A methionine, set in a loop between an aspartate and an arginine, marked the binding site on the target, an exonuclease domain-containing protein from Actinomycetes. The starting minibinder, 69 residues long, lay against this loop and the neighbouring helices through the side chains of four strands. All structures and outcomes described here were computed, and none was measured.

Target sequence: MTPICVVDTETDGLHQGRRIWEVAMIRRDDEGERERSFFVGLDMRYSDLKGLEIGRFFDRHPSGRKVSGKDPLPGLPPLCKHDAAREIMQFTFGAQLVGAVPSFDAEGLAGLLRSEGYLPAWKHRLRCVETLTSGFLRREVGGLRDCAEALGLDFPQDVQHTALGDARMALQIWDAVMTDGAQ

Starting binder sequence: GVIEEHIYILDDDDDGRASIVVLFTVPADELEDRIEEKENAKDDGYNVRIQASKNDDGTYLVLVVYWPK

Computed backbone of the complex, before any changes:
């Protein structure tokens, strides 16, 4: 089978030079399916406040919790960019990138990889599950939540706008429109 | 007026000078004065960037970052 890697990232804004502070990846290939999620260290000097709020940075990221005066949550510390880049290469190599508007994630991931001496090695055709859903239903459907609703998939609010929660929903949508519904 | 102020020092300066991040919430009618206060508190030799976002209850979340020039 052609490998896929579902990706989702949380960033510190929509601006050029935006930085990723959370990555989720779900790879599916001939050896099976595996999943990886982690925080990345963030230099907040150039961050967009509204961007940080969308992903709940001040509640979820270890640095965001410290800045907010909150107790740390259980979990591993954020990866440095070098370690993050290595994980990204391992999960995305040779795969079709799948996601909600994956061009956004691909741009950020490529920037992180190049800054750490890697070249992106995923397949050139990106797979947007929002676009695939509209094609499958033969009508306009909005973003990830709208796609889930239109397909009858449960998408709890407490996992929305996390990299892993969004990546898992994107994979369910992929399966509904590309794997299970290919009739 | 509910004000929560948290100060966090980042150790990311080669010259031993820290960056400082301040996060607080302020009522709308105090926003301008608190921004001016944070601008005036900037040490010479530092940059400052201040951003504010309106919360659902009408208060503002304010992020202030100071870093060495």
């Amino acid at each position: 089978m052609t490998p896929i890697c579902v990706v989702d990232t949380e960033t510190d804004g929509l601006h050029q030079g935006r930085r990723i502070w959370e990555v989720a990846m779900i790879r599916r290939d001939d050896e099976g399916e595996r999943e990886r999620s982690f925080f990345v260290g963030l230099d907040m000097r150039y961050s967009d406040l509204k961007g940080l709020e969308i992903g709940r940075f001040f509640d979820r990221h270890p640095s965001g919790r410290k800045v907010s005066g909150k107790d740390p949550l259980p979990g591993l510390p954020p990866l440095c960019k070098h370690d993050a880049a290595r994980e990204i290469m391992q999960f995305t190599f040779g795969a079709q990138l799948v996601g909600a508007v994956p061009s956004f994630d691909a741009e950020g991931l490529a920037g992180l990889l190049r800054s750490e001496g890697y070249l992106p090695a995923w397949k050139h055709r990106l797979r947007c599950v929002e676009t695939l859903t509209s094609g499958f239903l033969r009508r306009e459907v909005g973003g990830l939540r709208d796609c889930a609703e239109a397909l009858g998939l449960d998408f709890p609010q407490d996992v929305q706008h996390t990299a892993l929660g969004d990546a898992r929903m994107a994979l369910q949508i992929w399966d509904a429109v590309m794997t299970d519904g290919a009739q | 007026g509910v004000i929560e102020e948290h100060i966090y020092i980042l150790d990311d300066d080669d010259d031993g000078r820290a960056s400082i991040v301040v996060l607080f919430t302020v009522p709308a009618d105090e926003l301008e004065d608190r921004i001016e206060e944070k601008e005036n508190a900037k040490d010479d030799g530092y940059n400052v960037r201040i951003q504010a976002s309106k919360n659902d209850d009408g208060t503002y979340l304010v992020l202030v970052v100071y870093w060495p020039k």

Every mutation was made in the binder. Each mutant was compared with its parent, the best design up to that point.

## Mutant 1

Q51→Y + S53→R was predicted to weaken binding greatly. On strand 3, Q51 had hydrogen-bonded to the backbone of target S47 and L49. The tyrosine gave this up for a hydrogen bond to target E53, with which R53 also formed a salt bridge. The new contacts apparently could not replace the backbone bonds, and the starting design remained the parent.

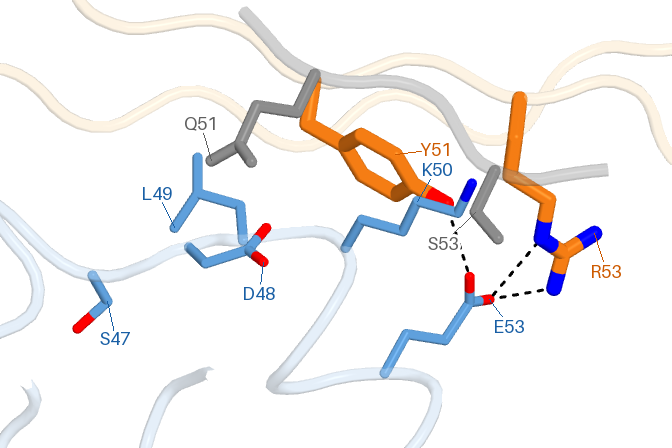
Q51→Y + S53→R beside target S47, L49, K50 and E53, with old side chains in gray, new ones in orange and target residues in blue. Throughout, dashed lines are the polar contacts of just the one model drawn; the text follows the consensus of the predictions, so the two can differ.

## Mutant 2

With D12→M + L23→I + R49→N + S53→Q, the modelled interaction became far weaker, and the binder could not be placed reliably. In the parent, R49 had hydrogen-bonded to the backbone of target R45, Y46 and S47. Asparagine may be too short to do the same, although any of the four mutations could have contributed. None was kept.

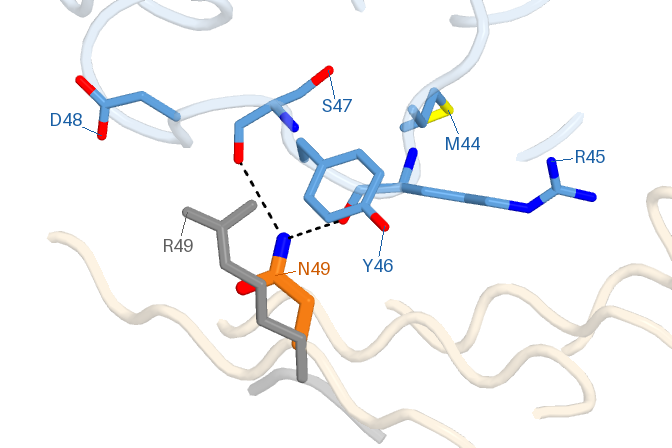
R49→N and the target segment from M44 to D48.

## Mutant 3

V21→I + Q51→V sharply diminished predicted binding and was discarded. On strand 2, I21 touched target M44 and V67 just as valine had. V51 still lay against target L49, but its hydrocarbon side chain could not make the glutamine's backbone hydrogen bonds, which made it the likelier cause.

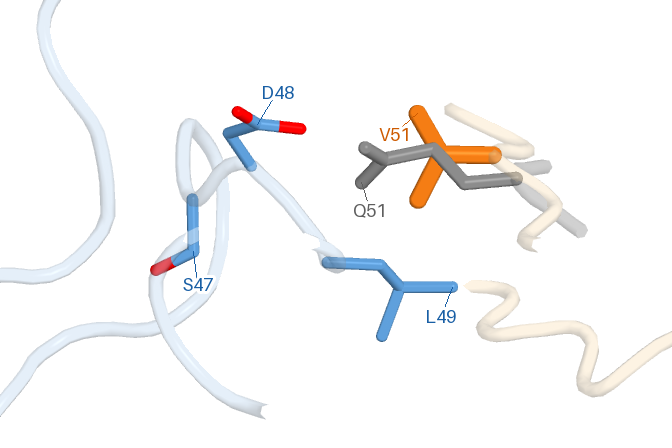
Q51→V next to target S47, D48 and L49.

## Mutant 4

Q51→F + A52→E was predicted to weaken binding severely. F51 rested on target Y46, S47 and L49 without hydrogen bonding, and nearby binder R49 lost its bonds to the backbone of target Y46 and S47. Position 52 only grazed target L49 before and after. Aromatic packing seemed a poor substitute for polar contacts here, and the parent was retained.

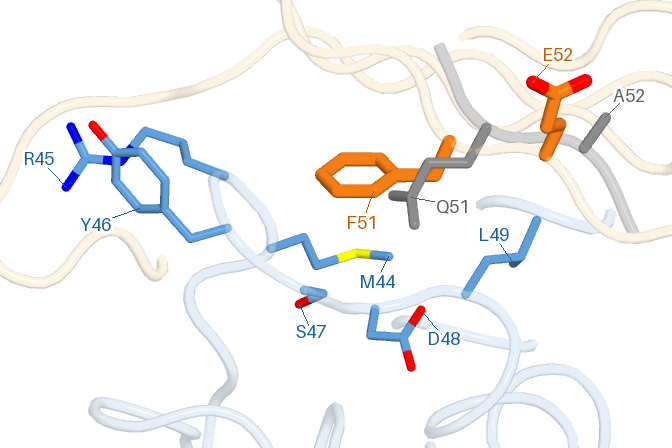
Q51→F + A52→E alongside target residues M44 to L49.

## Mutant 5

The modelled interaction was much weaker with L23→Y + Q51→M + L61→I + L63→M, which was dropped. Y23 kept the leucine's contacts with target F58, V67 and S68, and M63 additionally reached target M44. However, M51 lacked the backbone hydrogen bonds, I61 drew away from target E53, and binder H6 lost its bond to the backbone of target S68. The added hydrophobic contact apparently did not offset these losses.

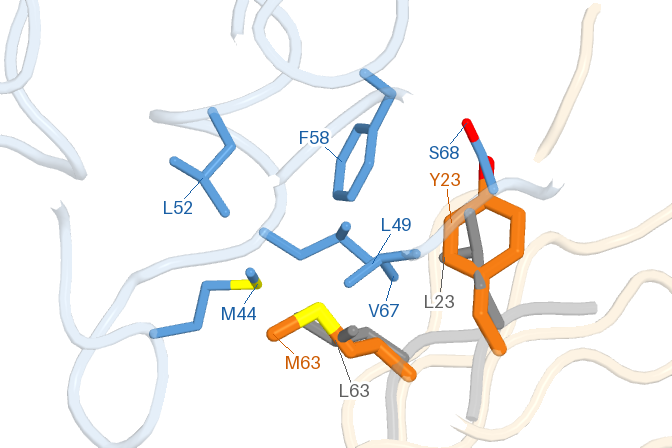
L63→M and L23→Y among target M44, L49, F58, V67 and S68.

## Mutant 6

D12→I + R49→E + Q51→W + L61→M was predicted to diminish binding drastically and yielded no dependable model of the complex. It replaced R49 and Q51, the side chains that had held the backbone of the target loop. Glutamate cannot donate hydrogen bonds as arginine does, and tryptophan is much bulkier than glutamine, but individual effects could not be separated. The parent stood.

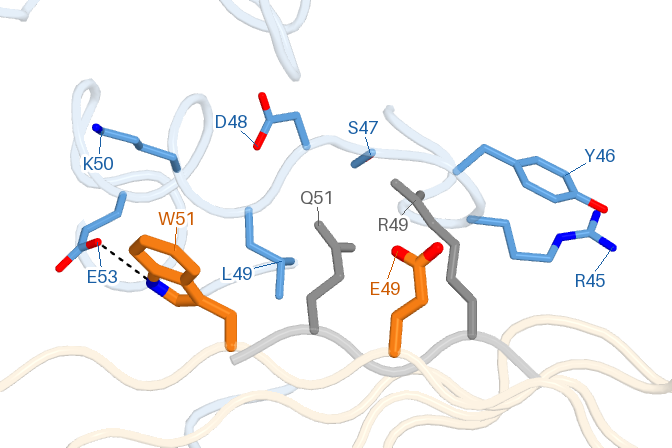
R49→E and Q51→W facing target R45 to K50 and E53.

## Mutant 7

V21→M + L23→A greatly weakened the modelled interaction, leaving the binder's position uncertain, and was rejected. These strand 2 residues had together covered target M44, F58, V67 and S68, a largely hydrophobic patch. Alanine probably left a gap there, and the longer methionine may have fitted poorly.

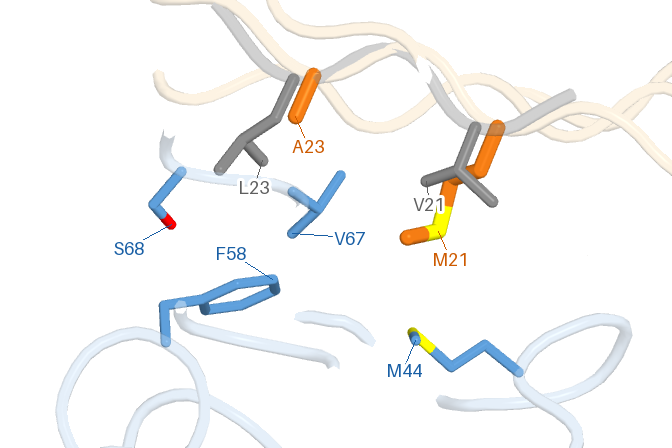
V21→M + L23→A with target M44, F58, V67 and S68.

## Mutant 8

D12→N + A18→D was predicted to strengthen binding, and the mutant became the parent. At the end of strand 1, D12 had formed a salt bridge with target R45 but also sat near the like charge of target D43. Neutral N12 packed against that aspartate instead. Binder D14 now formed salt bridges with target R19 and K81, although it too approached target D43. Position 18 had no stable target contact in either form, so rearranged charge pairing around the binder's acidic loop was a plausible explanation.

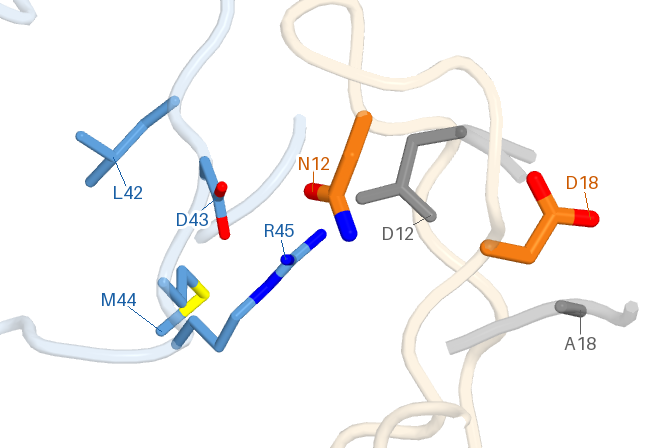
D12→N + A18→D with target L42 to R45, the old binder overlaid on the new pose.

## Mutant 9

H6→N + V21→I diminished predicted binding and was not kept. On strand 1, N6 hydrogen-bonded to the backbone of target S68 but lost the histidine's contact with target G69, while I21 kept the valine's partners. The salt bridges from binder D14 to target R19 and K81, and from binder D15 to target R45, disappeared, which may have outweighed the new bond.

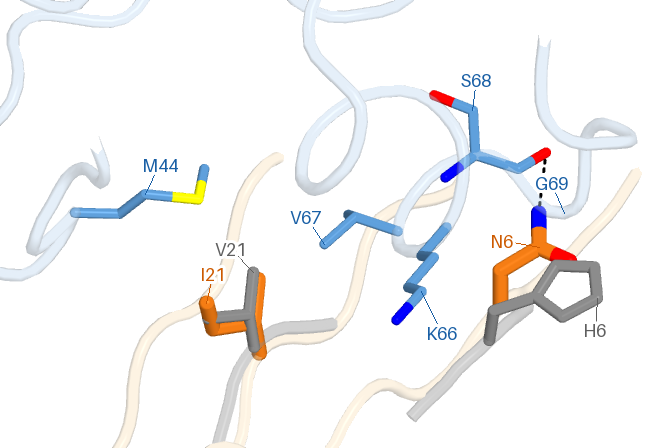
H6→N + V21→I near target M44 and K66 to G69.

## Mutant 10

With N12→L + L23→I, the modelled interaction became much weaker, so the parent was unchanged. L12 lay against target R45 rather than D43, and binder D14 lost its salt bridges, although binder D13 gained one with target R45. I23 kept target F58 but no longer touched V67 or S68, suggesting that a side chain branched near the backbone spanned this patch less well.

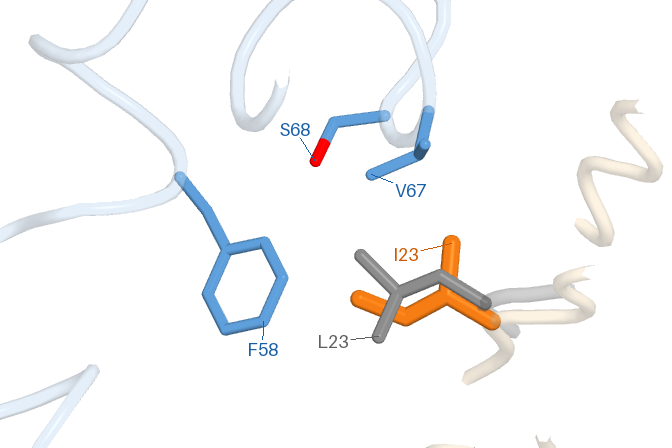
L23→I opposite target F58, V67 and S68.

## Mutant 11

H6→W + N12→R was predicted to weaken binding and was set aside. W6 covered target S68 and G69 as histidine had. R12 might have been expected to pair with target D43, but it found no lasting partner. The asparagine's contact and the binder D14 salt bridges were lost, pointing tentatively to position 12.

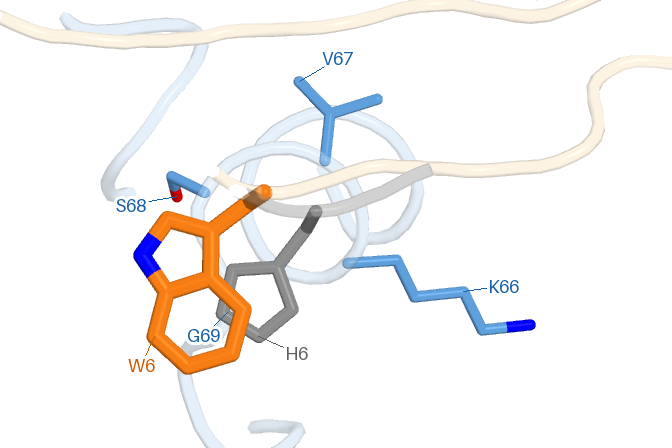
H6→W beside target K66 to G69.

## Mutant 12

V21→L + R49→F caused a large drop in predicted binding and shifted the binder on the target. F49, which has no side-chain hydrogen-bond donor, lost the arginine's hold on target R45, Y46 and S47. L21 kept target M44 but lost V67, and the binder D14 salt bridges broke. New contacts from binder L10, S19 and V65 to target R45 apparently did not compensate, and the mutant was discarded.

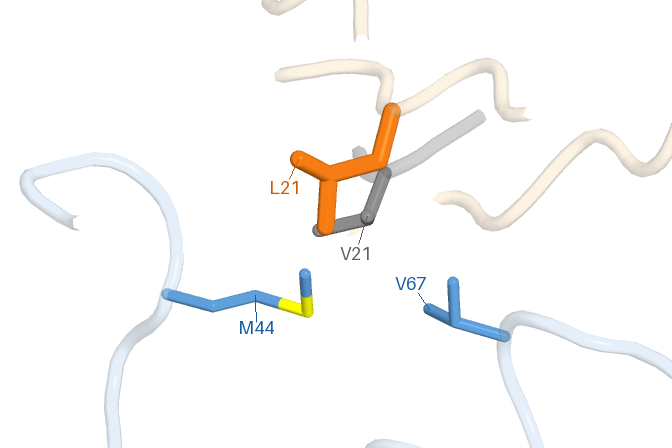
V21→L with target M44 and V67.

## Mutant 13

E4→A + K54→N left predicted binding essentially unchanged. Neither position, one in a loop and the other on strand 3, engaged the target consistently before or after mutation, which probably explained the result. The parent was kept.

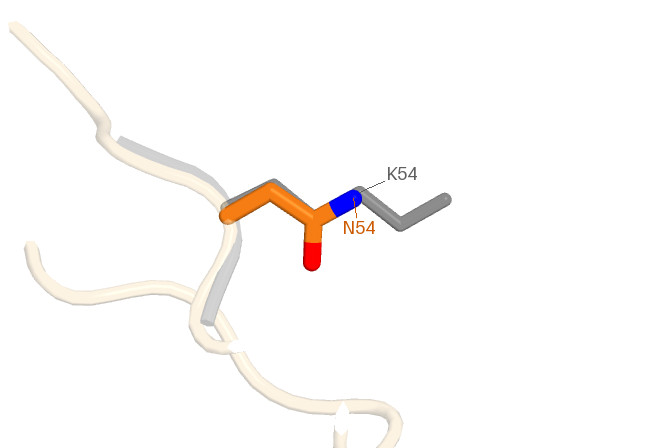
K54→N, with no target residue near enough to be drawn.

## Mutant 14

The modelled interaction weakened with L10→I + N12→L + D14→Y + L23→R, and these mutations were not carried forward. R23 preserved the leucine's contacts and added a hydrogen bond to target S68. I10 touched target V67 instead of M44, while L12 lay against target D43 and M44. Y14 packed on target R45 but, being uncharged, gave up the salt bridges to target R19 and K81, a plausible source of the decline.

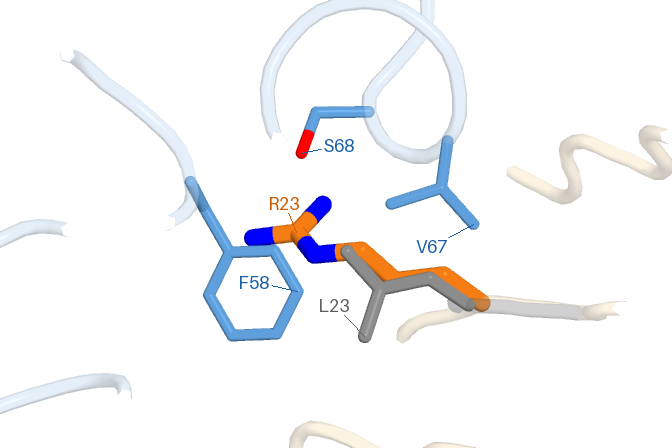
L23→R facing target F58, V67 and S68.

## Mutant 15

Y8→V + D13→E was predicted to boost binding and provided the next parent. On strand 1, the smaller V8 kept the tyrosine's contacts with target K66 and V67, so a ring seemed unnecessary. In the loop, D13 had only brushed the target, whereas the longer E13 packed against target C80. Binder L10 and V65 also gained contact with target S63 and R45, respectively, while binder S53 lost a hydrogen bond to target K50. Either mutation could have produced the gain.

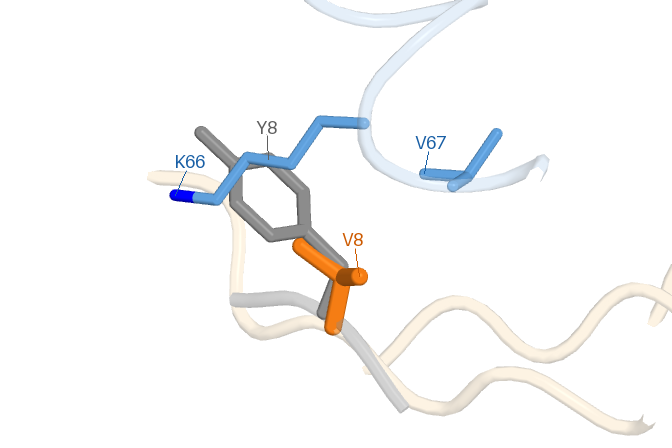
Y8→V next to target K66 and V67.

## Mutant 16

D43→P + V65→I made no appreciable difference to the modelled interaction and was not adopted. Binder position 43 had no persistent target contact in either form. On strand 4, I65 lay against target M44 and R45 as valine had, suggesting that the extra carbon was simply tolerated.

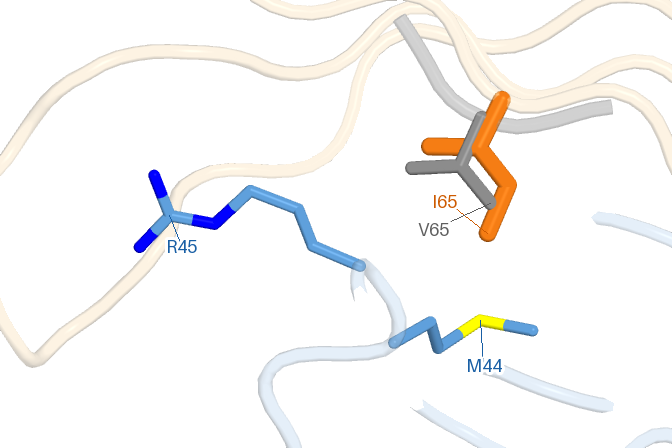
V65→I against target M44 and R45.

## Mutant 17

R17→G + V21→I + V65→I + P68→K strengthened predicted binding, and this mutant replaced the parent. I21 still touched target M44 and V67, and I65 target M44 and R45, while binder positions 17 and 68 remained without stable contacts. The backbone of binder D14 gained a hydrogen bond to target D43, and binder L10 moved from target S63 to V67. The isoleucines may have filled the space around target M44 more closely, but neither had been part of an improved mutant before, and the contacts did not identify a cause.

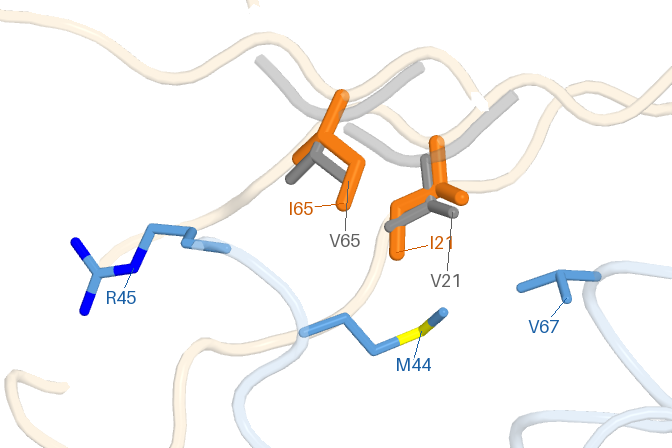
V21→I and V65→I around target M44, R45 and V67.

## Mutant 18

H6→N + N47→D was predicted to diminish binding and was not retained. H6 had packed on target S68 and G69 and hydrogen-bonded to the S68 backbone, whereas N6 bonded to the backbone of target K66 and V67. Binder D14 also lost its backbone bond to target D43. Position 47 stayed out of regular contact, so position 6 was the likelier cause.

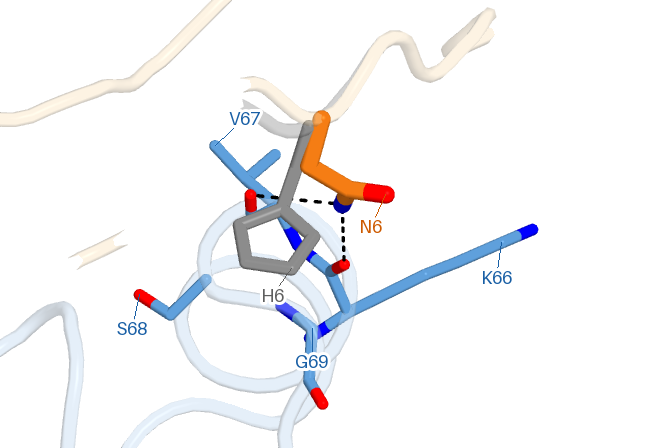
H6→N alongside target K66 to G69.

## What the predictions favored

Mutant 17 was the best design overall and was predicted to bind far more strongly than the starting design, with a confidently modelled interface. It carried Y8→V + D12→N + D13→E + R17→G + A18→D + V21→I + V65→I + P68→K.

Final binder sequence: GVIEEHIVILDNEDDGGDSIIVLFTVPADELEDRIEEKENAKDDGYNVRIQASKNDDGTYLVLVIYWKK

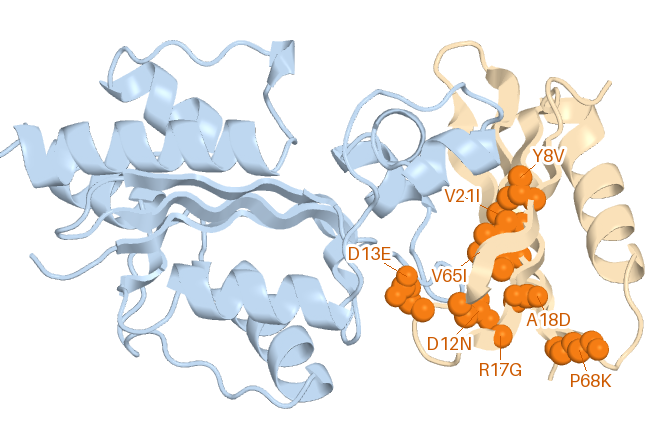
The final complex, with the target in pale blue, the binder in pale orange and side chains that differ from the start as orange spheres.

The predictions favored long polar side chains that hydrogen-bond to the target backbone between R45 and L49, supplied by binder R49 and Q51. Every mutant that replaced either fared far worse, though each also carried other mutations.

Beside these, the predictions favored mostly medium-sized aliphatic side chains over target M44, L49, F58 and V67, provided by binder V8, L10, I21, L23, L63 and I65. Valine or isoleucine suited positions 21 and 65, while no mutant improved on leucine at 23. At the edges, binder H6 met target S68 and G69, binder S53 hydrogen-bonded to target E53, and binder W67 lay on target R45 and Y46.

The charged end of the site favored a neutral asparagine at binder position 12, next to target D43, followed by an acidic loop. There, binder E13 ended up against target G41 and L42, binder D14 paired with target R19 and K81, and binder D15 paired with target R45.

The predictions argued against aromatic or aliphatic replacements at binder positions 49 and 51, hydrophobic residues or arginine at 12, asparagine or tryptophan at 6, and changes that cost binder D14 its salt bridges.